Engineer: The target is a winged helix DNA-binding domain-containing protein from an Acidobacteriota bacterium: MLIVLQTGSGLFVDFDRHLTSSARLSIVAALVNNDRLSFTELKARTGLADGNLHIQTKKLEEHGYLIKTKAPRGGRSVTFFHLSTEGLGAFELHIRKLQRILDARVTLPMPVSRVEYQDASRVW

The starting nanobody, numbered sequentially along its chain, is: QVQLQESGGGLVQPGGSLRLSCAASGSVSSIRAVGWYRQPPGKQREWVATIRNNGSTAYADSVKGRFAISRDNAKNTVYLQMNDLKPEDTAVYYCNAVTRDSNSWGQGTQVTVSS

Structure prediction before any mutation:
């Protein structure tokens, strides 16, 4: 199968595999602007099913992007999720990588023709 | 680009105190959060504490109540006040700053808690 890329210089981007998952990216994005979120709050903001949210938060914690702490709320101990500084930095870099792709498109003249579809069958 | 320099490490007896400093230079207005990490001898680096631009703080359970992170914006310096130090707090302490474009680390400062 032929993959055809429209290239300016540097169109290839090495994405962080922990952030290419829509579920994990959604979790991280929800935490970027919030100091902490409970499981219920994170579920509401991401729209993830309970089991999926549990699995994905565990993966992020194991990689070091997400931290769990316990704190009181309403007289009970609640687990809160926080973005680590490494996780925040990884997200900001991920966004900058996406912006570079967008900026290359805006900087380049529109090609006179498009040849083929592109299929992301590559493992990322 | 942000450059970080830790200082304040040293040898201290159990129950003692130290204050670590993380002085930032370069594009300091772009810093969104600063974290302290430590690497104990023969172990992996572990998170200790974080302070964000809005002043919120978070601590690892092992240091909560003993350590306090703070920031002096006029000096572009983040502090880690470490009280009631224990031998298990022995480690190289690193600060980490995140910006929109980068994730910068200092070179570390040694803290040794021993009689």
């Amino acid at each position: 199968m032929l993959i055809v890329l429209q290239t300016g210089s540097g169109l290839f981007v090495d994405f962080d595999r922990h952030l290419t998952s829509s579920a994990r990216l959604s979790i991280v994005a929800a935490l970027v602007n919030n100091d902490r979120l409970s499981f219920t709050e994170l579920k509401a903001r991401t729209g993830l099913a309970d089991g999926n949210l549990h699995i994905q938060t565990k993966k992020l914690e194991e990689h070091g992007y997400l931290i769990k702490t316990k704190a009181p709320r309403g007289g009970r101990s609640v687990t809160f999720f926080h973005l680590s500084t490494e996780g925040l930095g990884a997200f900001e870099l991920h966004i900058r990588k996406l912006q570079r792709i967008l900026d290359a498109r805006v900087t380049l003249p529109m090609p006179v023709s498009r040849v083929e579809y592109q299929d992301a069958s590559r493992v990322w | 680009q942000v450059q970080l320099q830790e200082s304040g490490g040293g040898l201290v007896q159990p129950g003692g105190s130290l204050r670590l400093s993380c002085a930032a230079s370069g594009s300091v207005s772009s810093i969104r959060a600063v974290g302290w990490y430590r690497q104990p001898p023969g172990k992996q680096r572990e998170w200790v504490a974080t302070i964000r631009n809005n002043g919120s703080t978070a601590y690892a359970d092992s240091v909560k109540g003993r350590f306090a992170i703070s920031r002096d914006n006029a000096k572009n310096t983040v502090y880690l006040q470490m009280n009631d130090l224990k031998p298990e707090d022995t480690a190289v302490y690193y600060c980490n700053a995140v910006t929109r474009d980068s994730n910068s680390w200092g070179q570390g400062t040694q803290v040794t808690v021993s009689s």

Analyst: The structures and the effect of each change are computed predictions, not measurements.

Engineer: What does Asn54Glu do in the binder's CDR2, where the asparagine hydrogen-bonds to target Asp35?

Analyst: Predicted affinity falls, and the candidate has no reliable placement on the target. Glutamate probably puts a negative charge against the aspartate, where the neutral amide could donate a hydrogen bond. Asn54 stays.

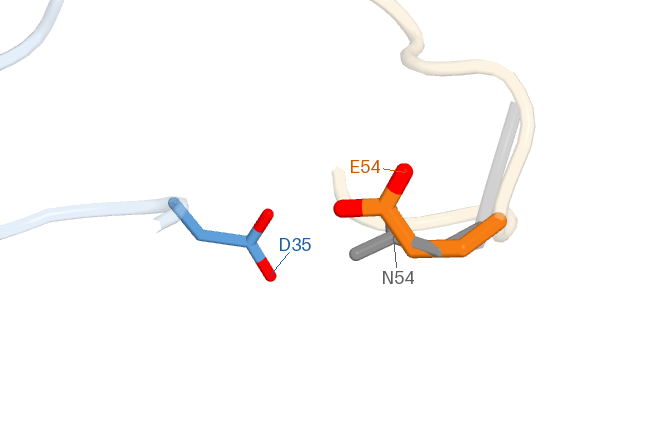
Asn54Glu overlaid on the earlier pose, with the old side chain gray, the new one orange and target Asp35 blue. Throughout, dashed lines are the polar contacts of just the one model drawn; a bond that most other predictions lack is treated as absent in the text.

Engineer: Binder Ser56, also in CDR2, rests against the same Asp35 and hydrogen-bonds to it. What about Ser56Tyr?

Analyst: Predicted binding is improved, making this the best design so far. Tyrosine lies against target Asp35 and His82 and hydrogen-bonds to the histidine, while binder Lys64 gains a hydrogen bond to the backbone of target Lys70. The ring likely helps by spanning from the target's loop to a neighboring strand.

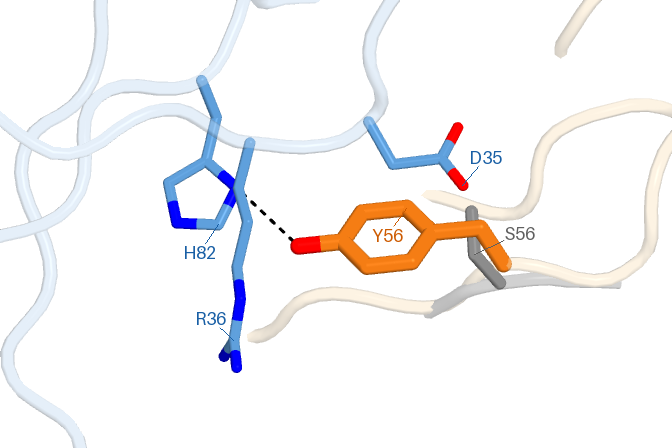
Ser56Tyr with target Asp35, Arg36 and His82.

Engineer: In the binder's CDR1, Ala33 just grazes target Thr85 and Leu88. How does Ala33Leu fare?

Analyst: It is expected to be a much weaker binder, and its position on the target is uncertain. There is probably too little room for leucine against that helix, so alanine remains.

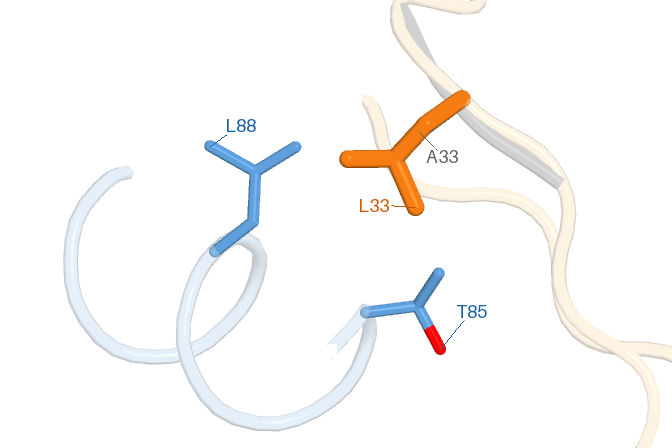
Ala33Leu overlaid on the earlier pose, with target Thr85 and Leu88.

Engineer: Binder Arg52 in CDR2 hydrogen-bonds to the backbone of target Leu31 and Val32 and forms a salt bridge with Asp35. What happens with Arg52Val?

Analyst: Predicted affinity falls sharply, with no dependable binding arrangement. Valine is short and nonpolar and can supply neither the hydrogen bonds nor the charge, which likely explains the loss.

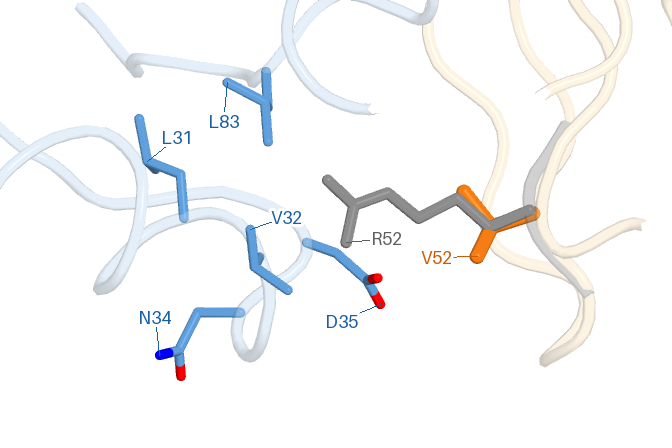
Arg52Val overlaid on the earlier pose, with target Leu31, Val32 and Asp35.

Engineer: And Tyr56Gln, replacing the ring that lies against target Asp35 and His82?

Analyst: Predicted binding is greatly reduced, and the new contacts cannot be assigned. Glutamine can still form hydrogen bonds, so the missing ingredient may be tyrosine's broad aromatic surface.

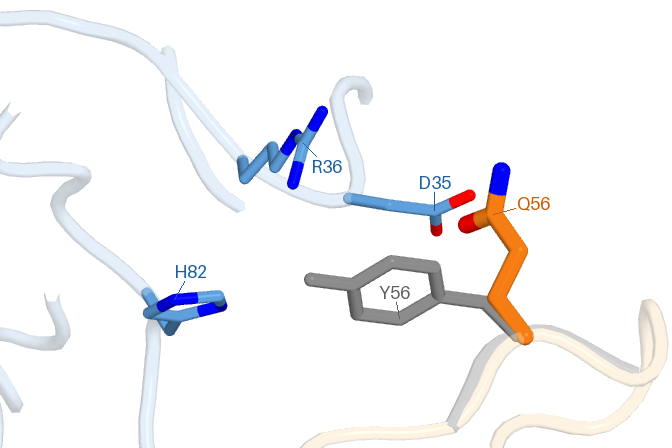
Tyr56Gln overlaid on the earlier pose, with target Asp35, Arg36 and His82.

Engineer: In the binder's CDR3, Val98 sits against target Thr85, Leu88 and Gly89. What does Val98Ile do?

Analyst: Predicted affinity falls steeply, and the candidate lacks a convincing docking position. Isoleucine adds only one carbon, which suggests that valine already fills the space against this helix.

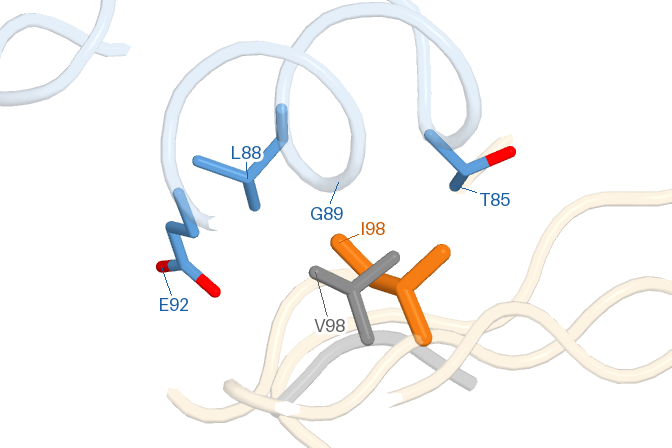
Val98Ile with target Thr85, Leu88, Gly89 and Glu92.

Engineer: Tyr56Arg puts a positive charge where the tyrosine meets target Asp35 and His82. How does that compare?

Analyst: This candidate is expected to be a far weaker binder, with no trustworthy placement. Arginine could in principle pair with the aspartate, but a flexible charged chain apparently cannot replace the ring's fit.

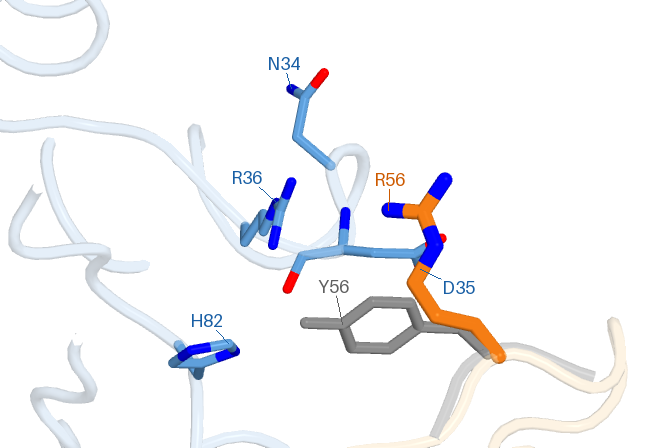
Tyr56Arg overlaid on the earlier pose, with target Asp35, Arg36 and His82.

Engineer: What about Tyr56His, which offers those same target residues a different aromatic ring?

Analyst: Predicted binding is strongly reduced, and the complex is uncertain. Histidine is smaller and more polar, so tyrosine's size and reach may matter beyond aromaticity alone. The binder keeps Tyr56.

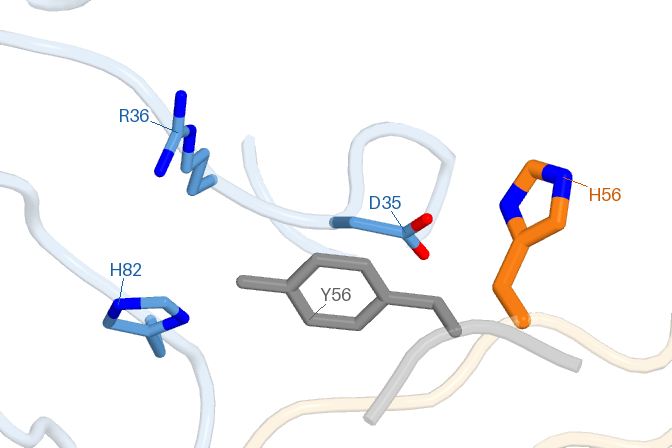
Tyr56His with target Asp35, Arg36 and His82.

Engineer: Binder Ser102 in CDR3 has no consistent contact with the target. What comes of Ser102Ile?

Analyst: Predicted affinity falls. Isoleucine finds no lasting contact either. Binder Asn103 gains a hydrogen bond to the backbone of target Thr85, while binder Val98 loses contact with target Gly89. The loop may shift, though the contacts give no clear explanation.

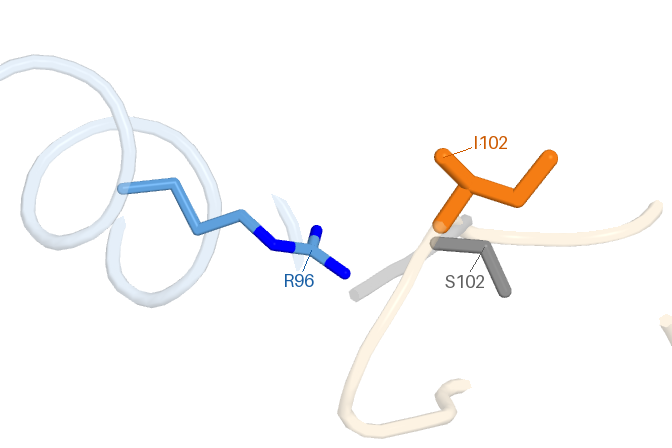
Ser102Ile with target Arg96.

Engineer: Next to it, binder Asn103 lightly brushes target Thr85, Glu86 and Gly89. What does Asn103Lys give?

Analyst: Predicted binding is reduced. Lysine settles against target Gly89 but forms no salt bridge with Glu86. That contact does not account for the decline, and the asparagine is retained.

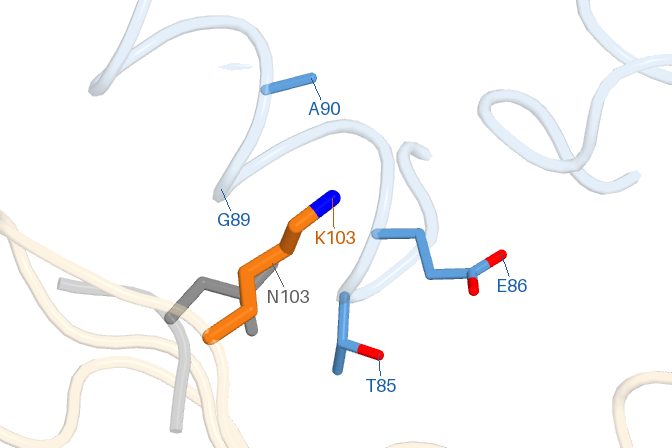
Asn103Lys with target Thr85, Glu86, Gly89 and Ala90.

Engineer: How about Ala33Trp, at the CDR1 alanine that skims target Thr85 and Leu88?

Analyst: Predicted affinity falls a long way, and no reliable complex emerges. Together with the leucine result, this suggests that bulky side chains here hold the binder off the helix.

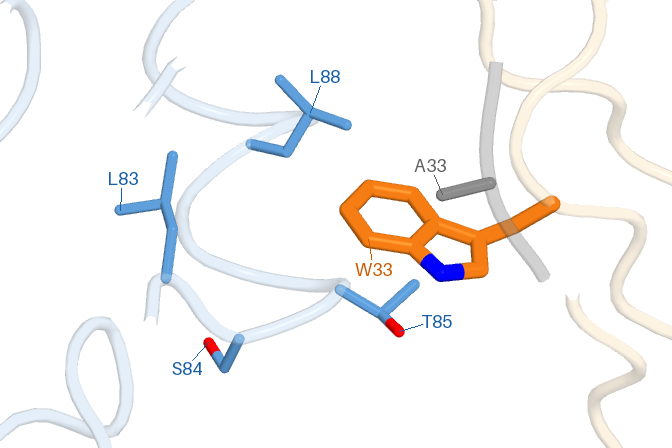
Ala33Trp with target Leu83, Ser84, Thr85 and Leu88.

Engineer: Arg52Tyr replaces the arginine that engages target Asp35 and the backbone of Leu31 and Val32. What is the effect?

Analyst: It is expected to be a weaker binder, and its orientation is unresolved. The decline is smaller than with valine, perhaps because tyrosine retains some reach, but it lacks arginine's charge and multiple hydrogen-bond donors.

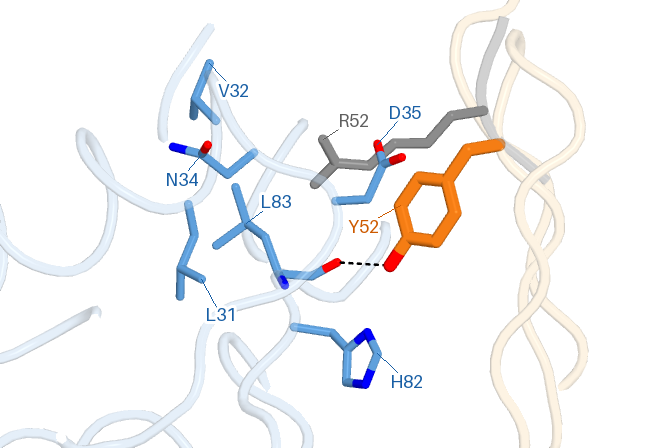
Arg52Tyr with target Leu31, Val32, Asp35 and His82.

Engineer: Binder Gly35 in CDR1 makes only glancing contact with target Thr85. What about Gly35Val?

Analyst: Predicted binding is greatly reduced, with no well-defined position for the nanobody. A branched side chain probably intrudes on the space that the target's threonine occupies.

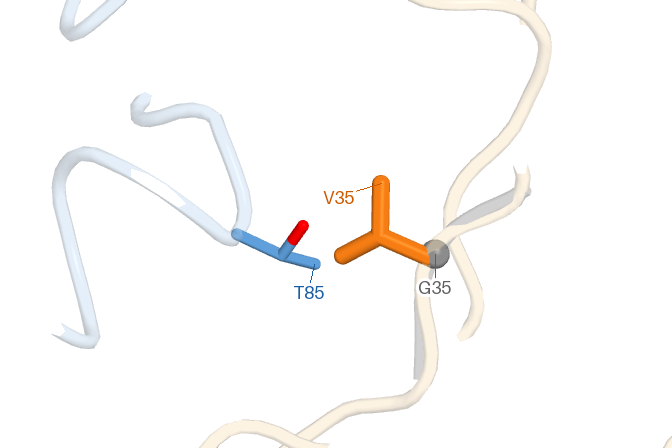
Gly35Val overlaid on the earlier pose, with target Thr85.

Engineer: Binder Ala58 in CDR2 only just reaches target His82. How does Ala58Val fare?

Analyst: Predicted affinity rises, and this candidate, which also carries Tyr56, becomes the best design so far. Valine sits against target His82, likely filling a small gap, and binder Arg32 gains contact with target Leu88. The hydrogen bonds from binder Tyr56 to target His82 and from binder Lys64 to target Lys70 disappear, so neither seems essential.

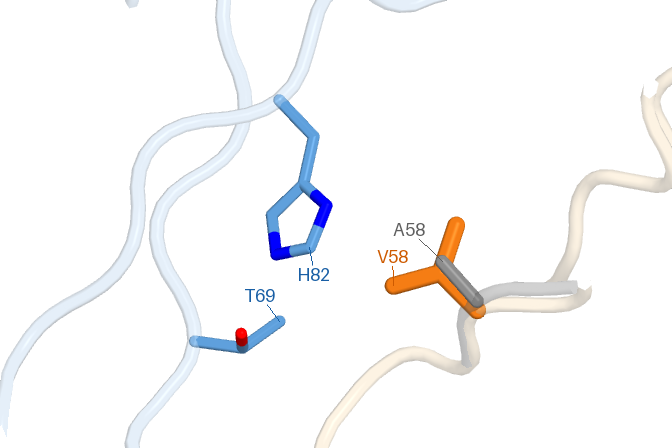
Ala58Val with target Thr69 and His82.

Engineer: Binder Arg52 now hydrogen-bonds to the backbone of target Val32 and lies against Asp35 in a salt bridge. What does Arg52Asn do?

Analyst: It is expected to be a much weaker binder. Asparagine hydrogen-bonds to target Asp35, but the salt bridge and backbone bond are gone. Binder Arg100 also loses its backbone hydrogen bond to target Arg96, although binder Arg32, Thr50 and Lys64 gain contacts. The replacements at position 52 all suggest a need for length and positive charge together.

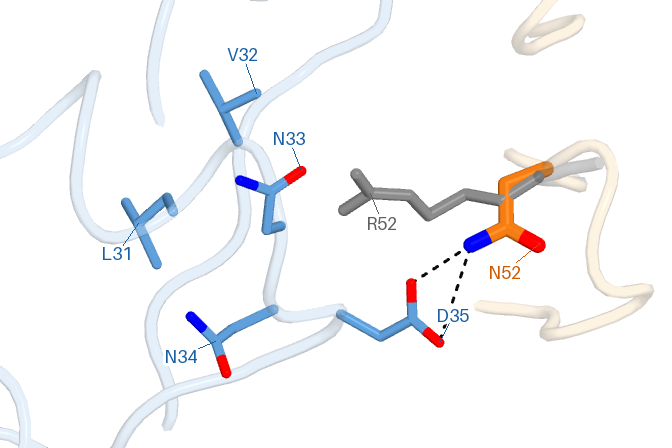
Arg52Asn with target Leu31, Val32 and Asp35.

Engineer: Binder Val34 in CDR1 has marginal contact with target Thr85. What happens with Val34Gln?

Analyst: Predicted affinity falls sharply. Glutamine's own contact is just as marginal, but binder Tyr37 and Asn96 lose their hydrogen bonds to target Thr85, and binder Arg32 leaves target Leu88. Binder Thr50 gains a hydrogen bond to that threonine, and binder Asp101 a salt bridge with target Arg96. The change probably acts indirectly, disturbing the surface around the threonine.

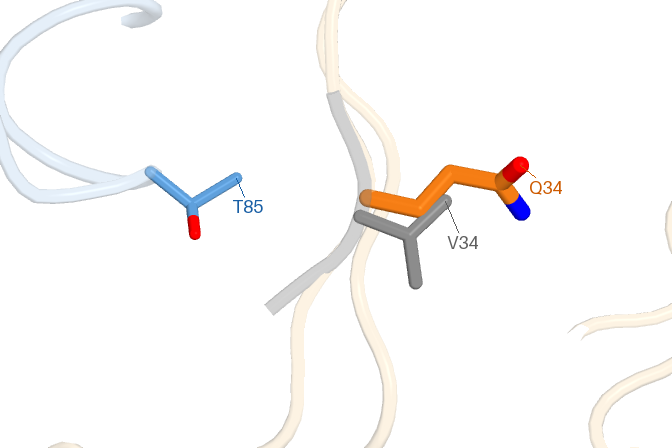
Val34Gln with target Thr85.

Engineer: And Val58Ser, where the valine rests on target His82?

Analyst: Predicted binding is heavily reduced, and the candidate cannot be placed with confidence. A small polar serine presumably gives up the nonpolar contact with the histidine ring.

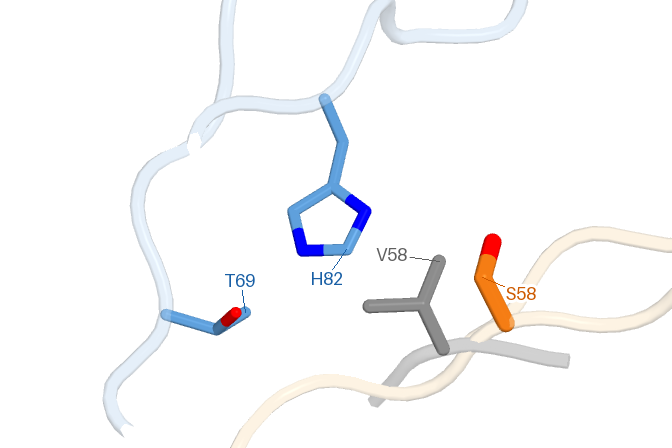
Val58Ser with target Thr69 and His82.

Engineer: What if Val58Leu lengthens that side chain against target His82 instead?

Analyst: Predicted affinity falls. Leucine touches both Ile67 and His82 on the target, and binder Asp101 gains a salt bridge with target Arg96. However, binder Arg52 moves its hydrogen bond from the backbone of target Val32 to that of Leu83. The extra bulk may displace CDR2, and valine stays.

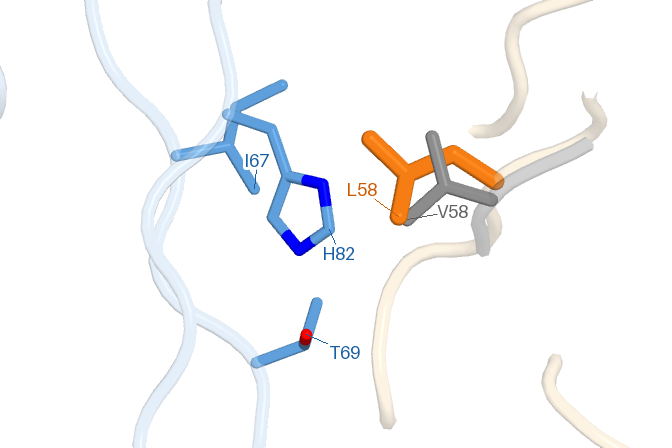
Val58Leu with target Ile67, Thr69 and His82.

Engineer: Binder Arg32 in CDR1 leans on target Leu88 and forms a salt bridge with Glu92. What does Arg32Leu give?

Analyst: It is expected to be a stronger binder and becomes the best design so far. Leucine gives up the salt bridge and nestles against both target Leu88 and Glu92. A compact nonpolar side chain probably suits this helix face better than a flexible charged one, since exposed salt bridges often contribute little.

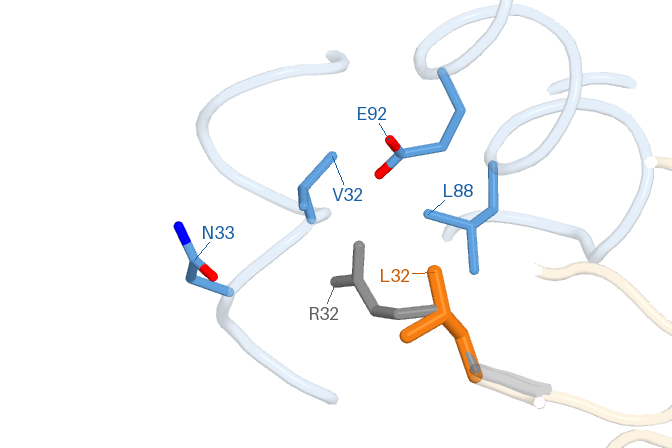
Arg32Leu with target Val32, Asn33, Leu88 and Glu92.

Engineer: Which design comes out best overall?

Analyst: The one combining Arg32Leu, Ser56Tyr and Ala58Val, whose predicted binding is greatly improved over the start, with a confidently modelled interface. Its sequence is: QVQLQESGGGLVQPGGSLRLSCAASGSVSSILAVGWYRQPPGKQREWVATIRNNGYTVYADSVKGRFAISRDNAKNTVYLQMNDLKPEDTAVYYCNAVTRDSNSWGQGTQVTVSS

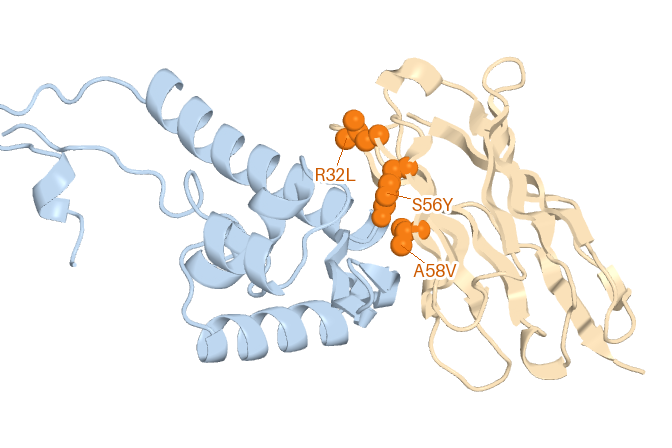
The final complex, with the target pale blue, the binder pale orange and the side chains changed from the start as orange spheres.

Engineer: So what does this target want from a binder?

Analyst: The predictions favor a close fit at two patches. Along the target helix from Thr85 to Arg96, they favor modest nonpolar side chains, binder Leu32 and Val98, against target Leu88. Binder Tyr37 and Asn96 hydrogen-bond to target Thr85, binder Tyr37, Arg45 and Trp105 surround target Glu86, and binder Arg100 and Asp101 make backbone hydrogen bonds to target Arg96. These polar and aromatic residues are never varied, so their importance is inferred from contacts alone.

Around target Asp35 and His82, the predictions favor a long, positive Arg52, a neutral Asn54, a large aromatic Tyr56 and a compact nonpolar Val58 on the binder, with its framework Trp47 resting on target Ile67.

They argue against bulk at binder positions 33 and 35, enlarging the valines at 58 and 98, and polar replacements at 34 and 58. They also disfavor a negative charge facing target Asp35 and the larger side chains tried at binder positions 102 and 103. Extra contacts alone do not ensure higher predicted affinity, and a new side chain seems to help when it fits the available space.